The surface this binder covers is mostly helical, with leucine, valine and methionine side chains interspersed among polar groups and loops at its edges. It belongs to a DUF1844 domain-containing protein from a Planctomycetia bacterium.

Target sequence: MPLESKFTEQQLFDQLISSLVHTTWVSLGKIKNPITDKIEKDLHMASVNIDMVDMLYKRMDGNLSESEDKYLSQILSELKSNYINDKSQTSDFHSDDSSESEENNFKSDNNSKNKSEKQKSTSKTKNKI

Starting minibinder, 66 residues: MSEREKKDLKNIARLNIAYNEKGLKELEEEQKGAGGEEAEEIEEYKEIKRLLIDFFKEMIKVLDAQ

Structure prediction before any mutation:
Amino acid sequence: MPLESKFTEQQLFDQLISSLVHTTWVSLGKIKNPITDKIEKDLHMASVNIDMVDMLYKRMDGNLSESEDKYLSQILSELKSNYINDKSQTSDFHSDDSSESEENNFKSDNNSKNKSEKQKSTSKTKNKI
Amino acid sequence: MSEREKKDLKNIARLNIAYNEKGLKELEEEQKGAGGEEAEEIEEYKEIKRLLIDFFKEMIKVLDAQ
Repeated sequence: MPLESKFTEQQLFDQLISSLVHTTWVSLGKIKNPITDKIEKDLHMASVNIDMVDMLYKRMDGNLSESEDKYLSQILSELKSNYINDKSQTSDFHSDDSSESEENNFKSDNNSKNKSEKQKSTSKTKNKI
Repeated sequence: MSEREKKDLKNIARLNIAYNEKGLKELEEEQKGAGGEEAEEIEEYKEIKRLLIDFFKEMIKVLDAQ
């Protein structure tokens, strides 16, 4: 409910979502943590972050633009898939190398960096999303 | 809400604050090279990032009060 701001509800919502999606990628270890400047995984925190985005998506049902709905459904599927894949591997990941299971998911990491940054907010708000 | 979930929510808020503070610094640098219309548009994005920072700071305060 914008009282005195010149921003629409959609502008505010889209920026909130973009911020939360970005920090989910941080928690999944796909983007540098802006506090530590390192790539770090915290899958429990990632799951909480994904649940928060999912909750917002569900609460906004019927009040999203078509492009917002499409984006959120797609990004939630992608975030959940990354979480599930990482979770199935990570029970061994913090110990020493197990030789075989590590390879499965690291190769896809390079691809996911481009997806989270480029789309929604950048084309409208320009940069820093 | 469990203590673990409160901890995770506060850490998420801190990451969002740091992300948006870094974005503010980057927009400030970009604004130095921008013309009048561009500079005003950049100022709008900076203001949104300030609102998000304030939102997440309040979220931490609410969680700390529990």

Binder helix 1 lays Ile12 against target Met45, Val48, Asn49 and Met52, while its Asn16 hydrogen-bonds to target Ser19 and Thr23. Helix 2 covers target Phe7, Gln15, Leu16 and Leu20. Nothing here is measured: structures and binding effects alike are computational predictions.

## Candidate 1: L51I

Relative to the starting design, L51I makes a better predicted binder and becomes the running best. Both side chains rest on target Phe7 from helix 2, so isoleucine may simply fit that ring better. Binder Leu15 and Asn16 also gain packing on target Pro34 and Ser19, respectively.

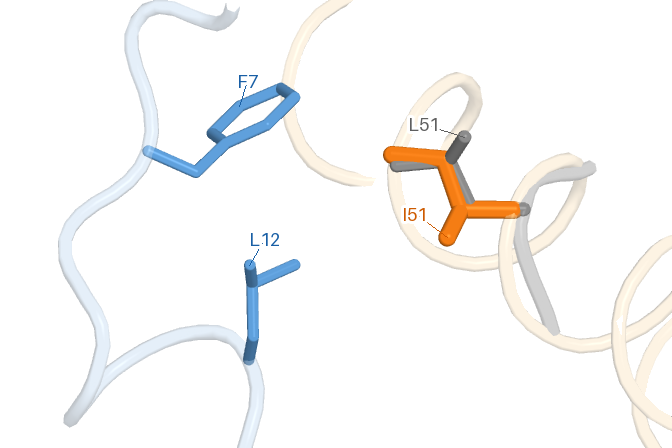
L51I beside target Phe7 and Leu12, with the old side chain gray, the new one orange and target residues blue. The close-ups each come from a single predicted structure, whose polar contacts are dashed; the text counts only contacts that most of the models share.

## Candidate 2: D8V

Carrying D8V, the binder is predicted to attach far less firmly. This helix 1 position trades a hydrogen bond to target His44 for packing on Met45 and Val48, and binder Phe56 loses target Leu16 and Leu20. The added hydrophobic contact apparently cannot repay those losses.

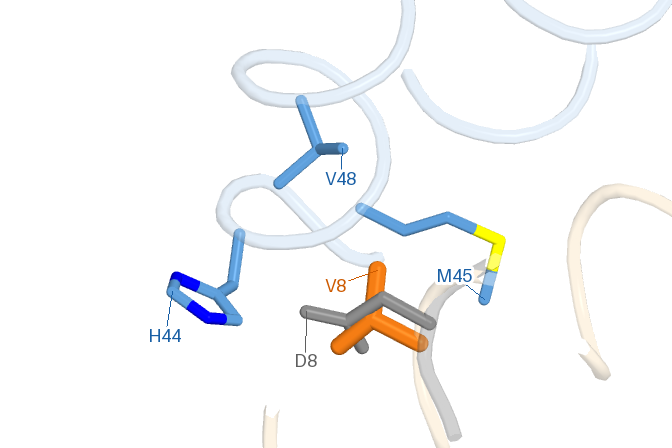
D8V with target His44, Met45 and Val48.

## Candidate 3: D8E

With D8E, modelled binding is greatly impaired against the running best. Glutamate keeps the charge but only grazes target His44 and Val48, and the binder shifts. Taken with valine, this suggests the site needs both aspartate's polarity and its short reach.

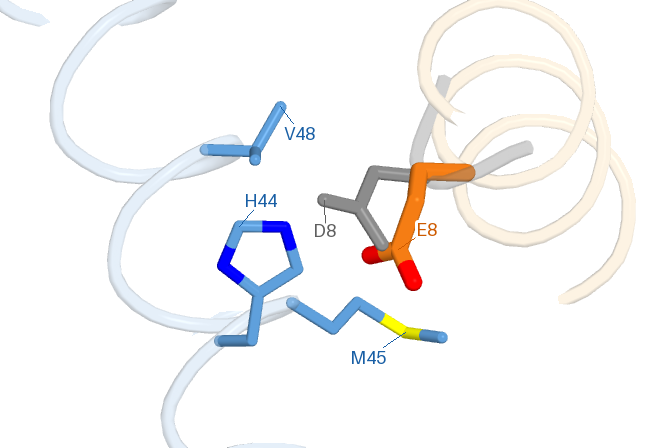
D8E with target His44, Met45 and Val48.

## Candidate 4: I48F+F55W

I48F+F55W makes a far poorer predicted binder. On helix 2, Ile48 had sat against target Phe7 and Gln15, and Phe55 had brushed target Leu16. The variant cannot be placed reliably; crowding by larger rings is plausible, but neither edit can be singled out.

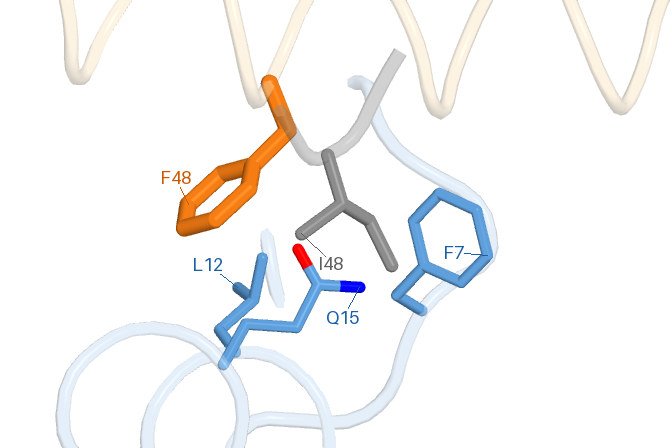
I48F with target Phe7, Leu12 and Gln15.

## Candidate 5: Y45W

Carrying Y45W, the binder is expected to attach more firmly, and the edit is kept. Tyrosine on helix 2 hardly reached target Gln15, whereas tryptophan lies against both Gln15 and Lys126, probably because its broader ring spans the gap. Binder Phe55 also settles onto target Leu16.

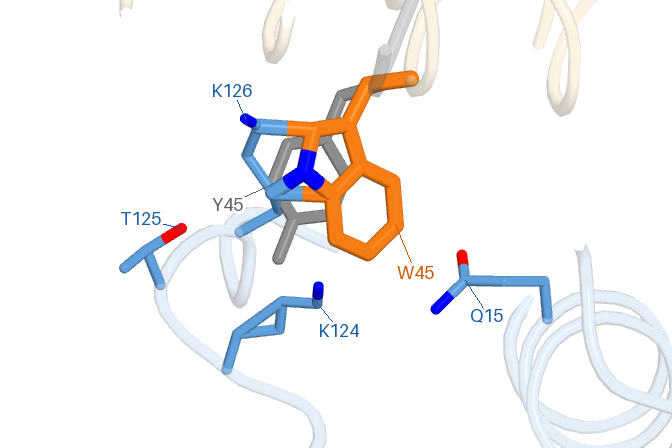
Y45W with target Gln15, Lys124, Thr125 and Lys126.

## Candidate 6: N16T

With N16T, predicted binding is essentially unchanged, so the running best stands. The shorter threonine keeps the hydrogen bond to target Thr23 but drops the one to Ser19. Binder Ile12 gains contact with target Thr23, perhaps compensating.

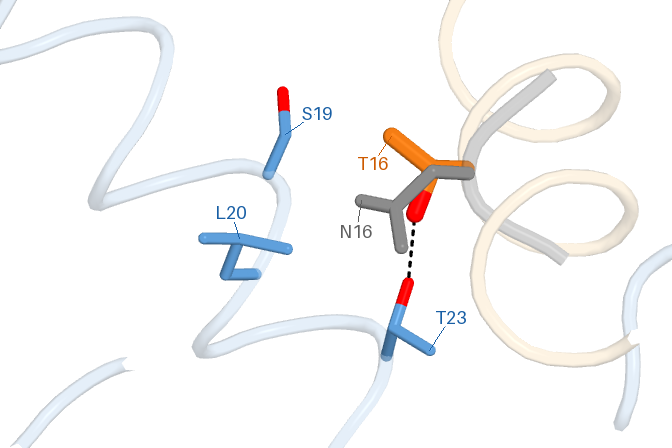
N16T with target Ser19, Leu20 and Thr23.

## Candidate 7: E41D

E41D makes a roughly equivalent predicted binder and is not kept. This helix 2 glutamate has no stable partner, and aspartate only skims target Lys124, so little changes at the interface.

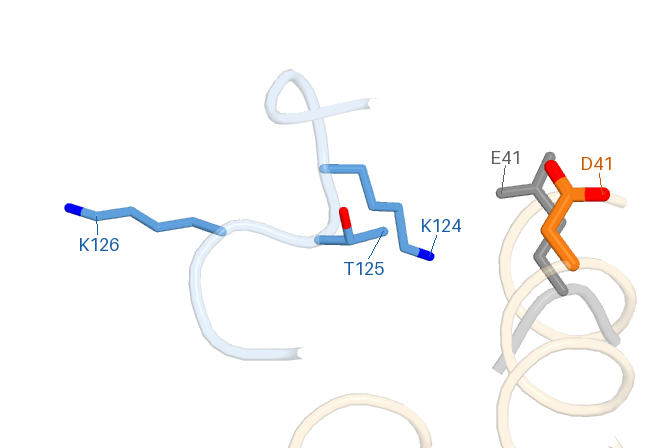
E41D with target Lys124, Thr125 and Lys126.

## Candidate 8: L15I

Carrying L15I, the binder is predicted to attach less firmly. The helix 1 side chain retains target Thr23, Val26 and Pro34 but swaps Ile35 for Met45. Binder Asn16 stops packing against target Thr23, hinting that branching nearer the backbone disturbs this neighbour.

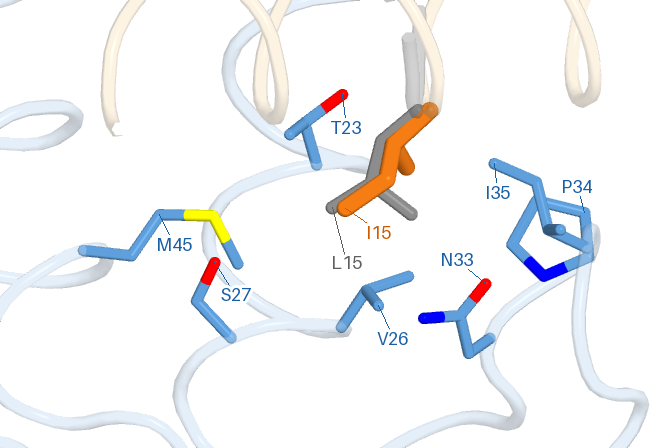
L15I among target Thr23, Val26, Pro34, Ile35 and Met45.

## Candidate 9: Y19E

With Y19E, computed binding is about unchanged, and tyrosine stays. Its ring on helix 1 covers target Ser19 and His22; glutamate instead hydrogen-bonds to His22 and also meets Thr23 and Pro34. Binder Leu15 loses target Ile35, so gains and losses may cancel.

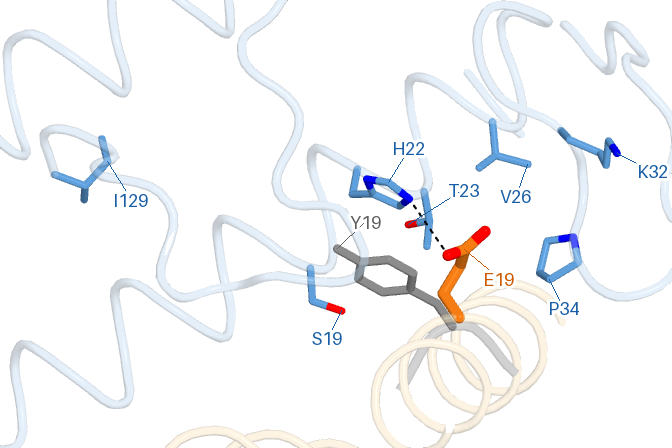
Y19E with target Ser19, His22, Thr23 and Pro34.

## Candidate 10: N16Q+W45Q

Relative to the running best, N16Q+W45Q makes a much poorer predicted binder. Binder Gln16 keeps the hydrogen bonds to target Ser19 and Thr23 and adds one to the Ser19 backbone. Binder Gln45, however, gives up the tryptophan's contacts, and Phe55 and Phe56 lose target Leu16 and Leu20, respectively. Lost packing may outweigh the extra bond, though the edits are not separated.

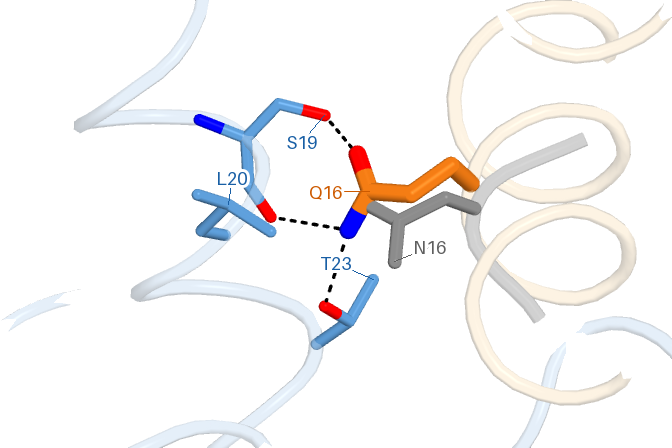
N16Q with target Ser19, Leu20 and Thr23.

## Candidate 11: L15K+A18I

Carrying L15K+A18I, the binder is expected to attach far less firmly. Both original helix 1 residues nestle against target Pro34 and Ile35, and the variant finds no dependable placement. A charge in this nonpolar patch, extra bulk beside the loop, or both could be responsible.

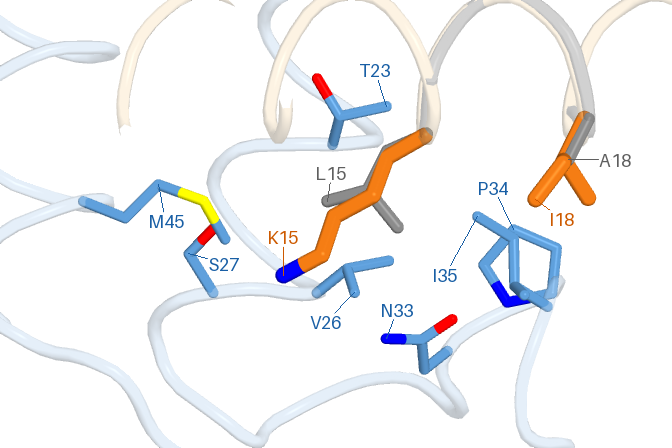
L15K+A18I laid onto the earlier design's pose, near target Thr23, Val26, Pro34 and Ile35.

## Candidate 12: K49H

With K49H, predicted binding is severely impaired. Lysine on helix 2 only brushes target Gln15, and histidine makes no lasting contact. The contacts do not explain so large a loss.

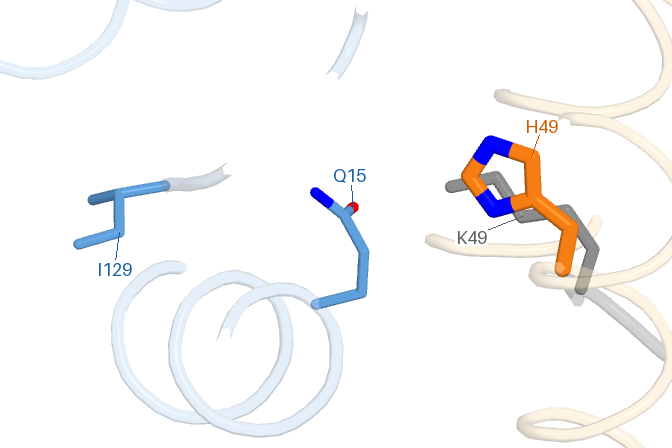
K49H with target Gln15 and Ile129.

## Candidate 13: E5K

E5K makes a better predicted binder and joins the running best. Neither residue at this helix 1 position steadily touches the target, although binder Leu9 gains target Met52. The charge reversal may act indirectly, through electrostatics or the seating of the helix.

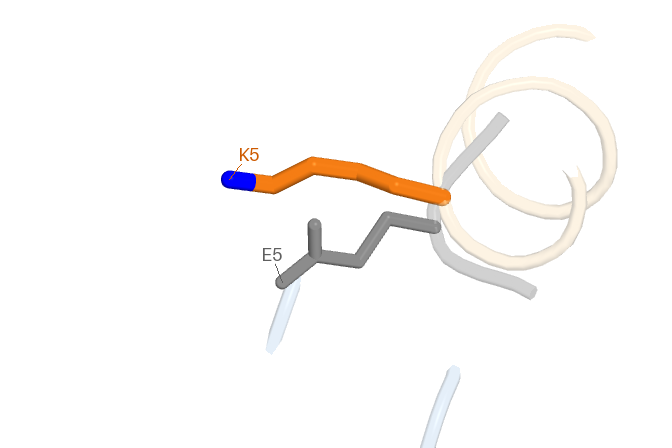
E5K, with no target residue close enough to be drawn.

## Candidate 14: E44A

Carrying E44A, the binder is predicted to attach about as firmly, and glutamate stays. Alanine on helix 2 still touches target Lys6 but loses the salt bridge to it and the contact with Phe7. That ion pair seems to contribute little.

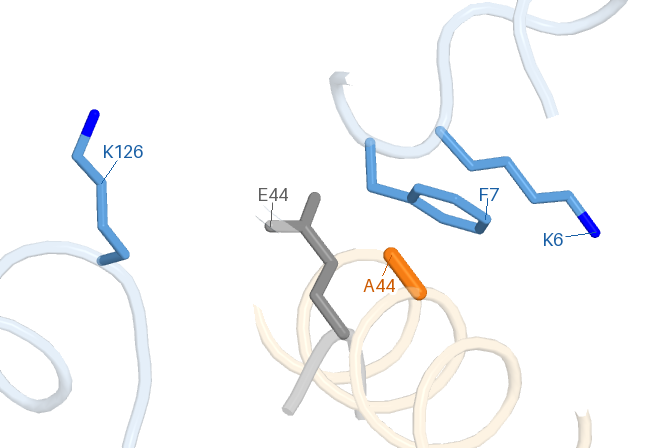
E44A with target Lys6, Phe7 and Lys126.

## Candidate 15: L15I+N16T

With L15I+N16T, modelled binding is improved over the running best, and both edits are kept. Binder Ile15 exchanges target Ile35 for Asn33, while Thr16 hydrogen-bonds to target Thr23 and packs against Ser19. Binder Ile48 and Leu52 gain target Leu12, although the salt bridge to target Lys6 goes.

Separately, L15I was unfavourable and N16T neutral. The two branched neighbours may fit best together, but those single edits preceded E5K, so the background could also matter.

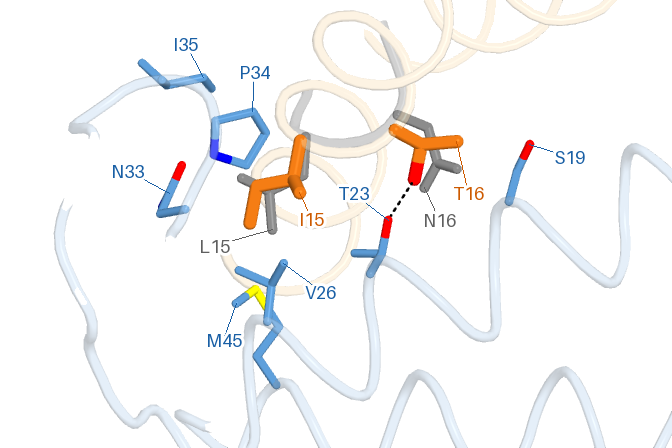
L15I+N16T among target Ser19, Thr23, Val26, Asn33, Pro34 and Ile35.

## Candidate 16: E38D

E38D makes an approximately equivalent predicted binder and is left behind. Neither acid holds a target contact from this helix 2 position, consistent with its length mattering little.

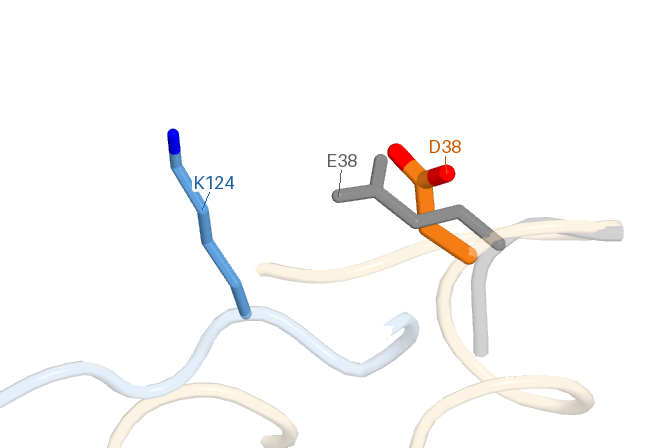
E38D with target Lys124.

## Candidate 17: L52M

Carrying L52M, the binder is expected to attach less firmly. Methionine on helix 2 keeps target Gln15 and Leu16, but both it and binder Ile48 lose target Leu12. Branched leucine probably fills this hydrophobic spot better than a flexible chain.

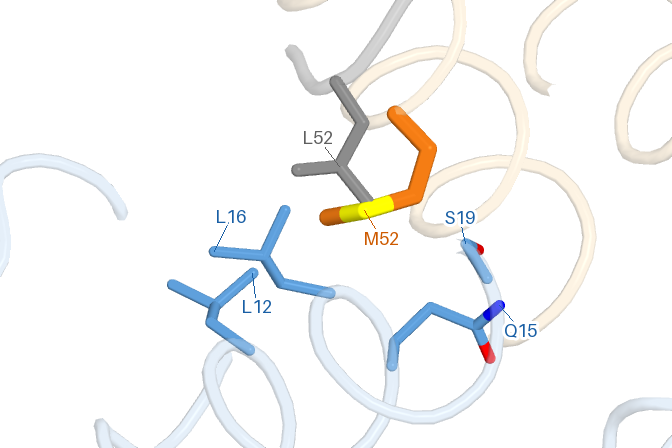
L52M with target Leu12, Gln15, Leu16 and Ser19.

## The overall best

The best design carries E5K+L15I+N16T+Y45W+L51I. It is predicted to bind far better than the start, with a confidently modelled interface.

Final sequence: MSERKKKDLKNIARITIAYNEKGLKELEEEQKGAGGEEAEEIEEWKEIKRILIDFFKEMIKVLDAQ

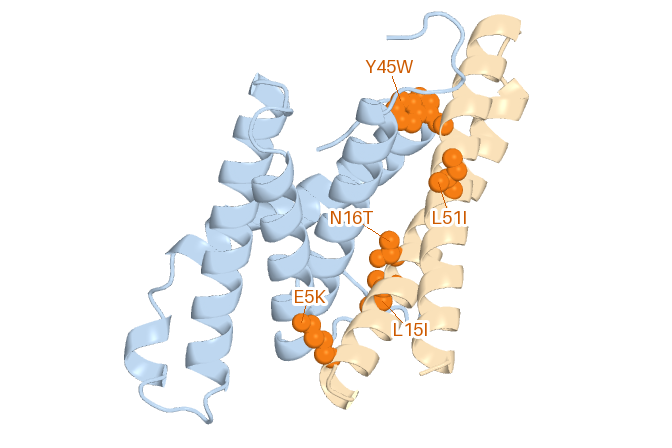
The final complex, with the target pale blue, the binder pale orange and side chains that differ from the start as orange spheres.

## What this target wants

On binder helix 1, the predictions favor nonpolar residues: Leu9 and Ile12 over target Val48 and Met52, and Ile15 and small Ala18 against the target's Pro34 loop. Ile15 is favored in company with Thr16, which hydrogen-bonds to target Thr23, while binder Asn20 bonds to target Ser19. Binder position 19 accepts tyrosine or glutamate. Position 8 prefers aspartate to valine or glutamate, although in the final model it packs against target His44 without the earlier hydrogen bond and lies near the like charge of target Asp42.

On helix 2, they favor broad Trp45 over target Gln15, branched Ile48, Ile51 and Leu52 across target Phe7, Leu12 and Leu16, and Phe56 against target Leu16 and Leu20. Binder lysines at 5 and 49 are preferred for reasons the contacts leave unclear, while the edits at 38, 41 and 44 make little difference.

The predictions argue against methionine at binder position 52 and against three combinations: larger aromatics at 48 and 55, lysine at 15 with isoleucine at 18, and glutamines at 16 and 45.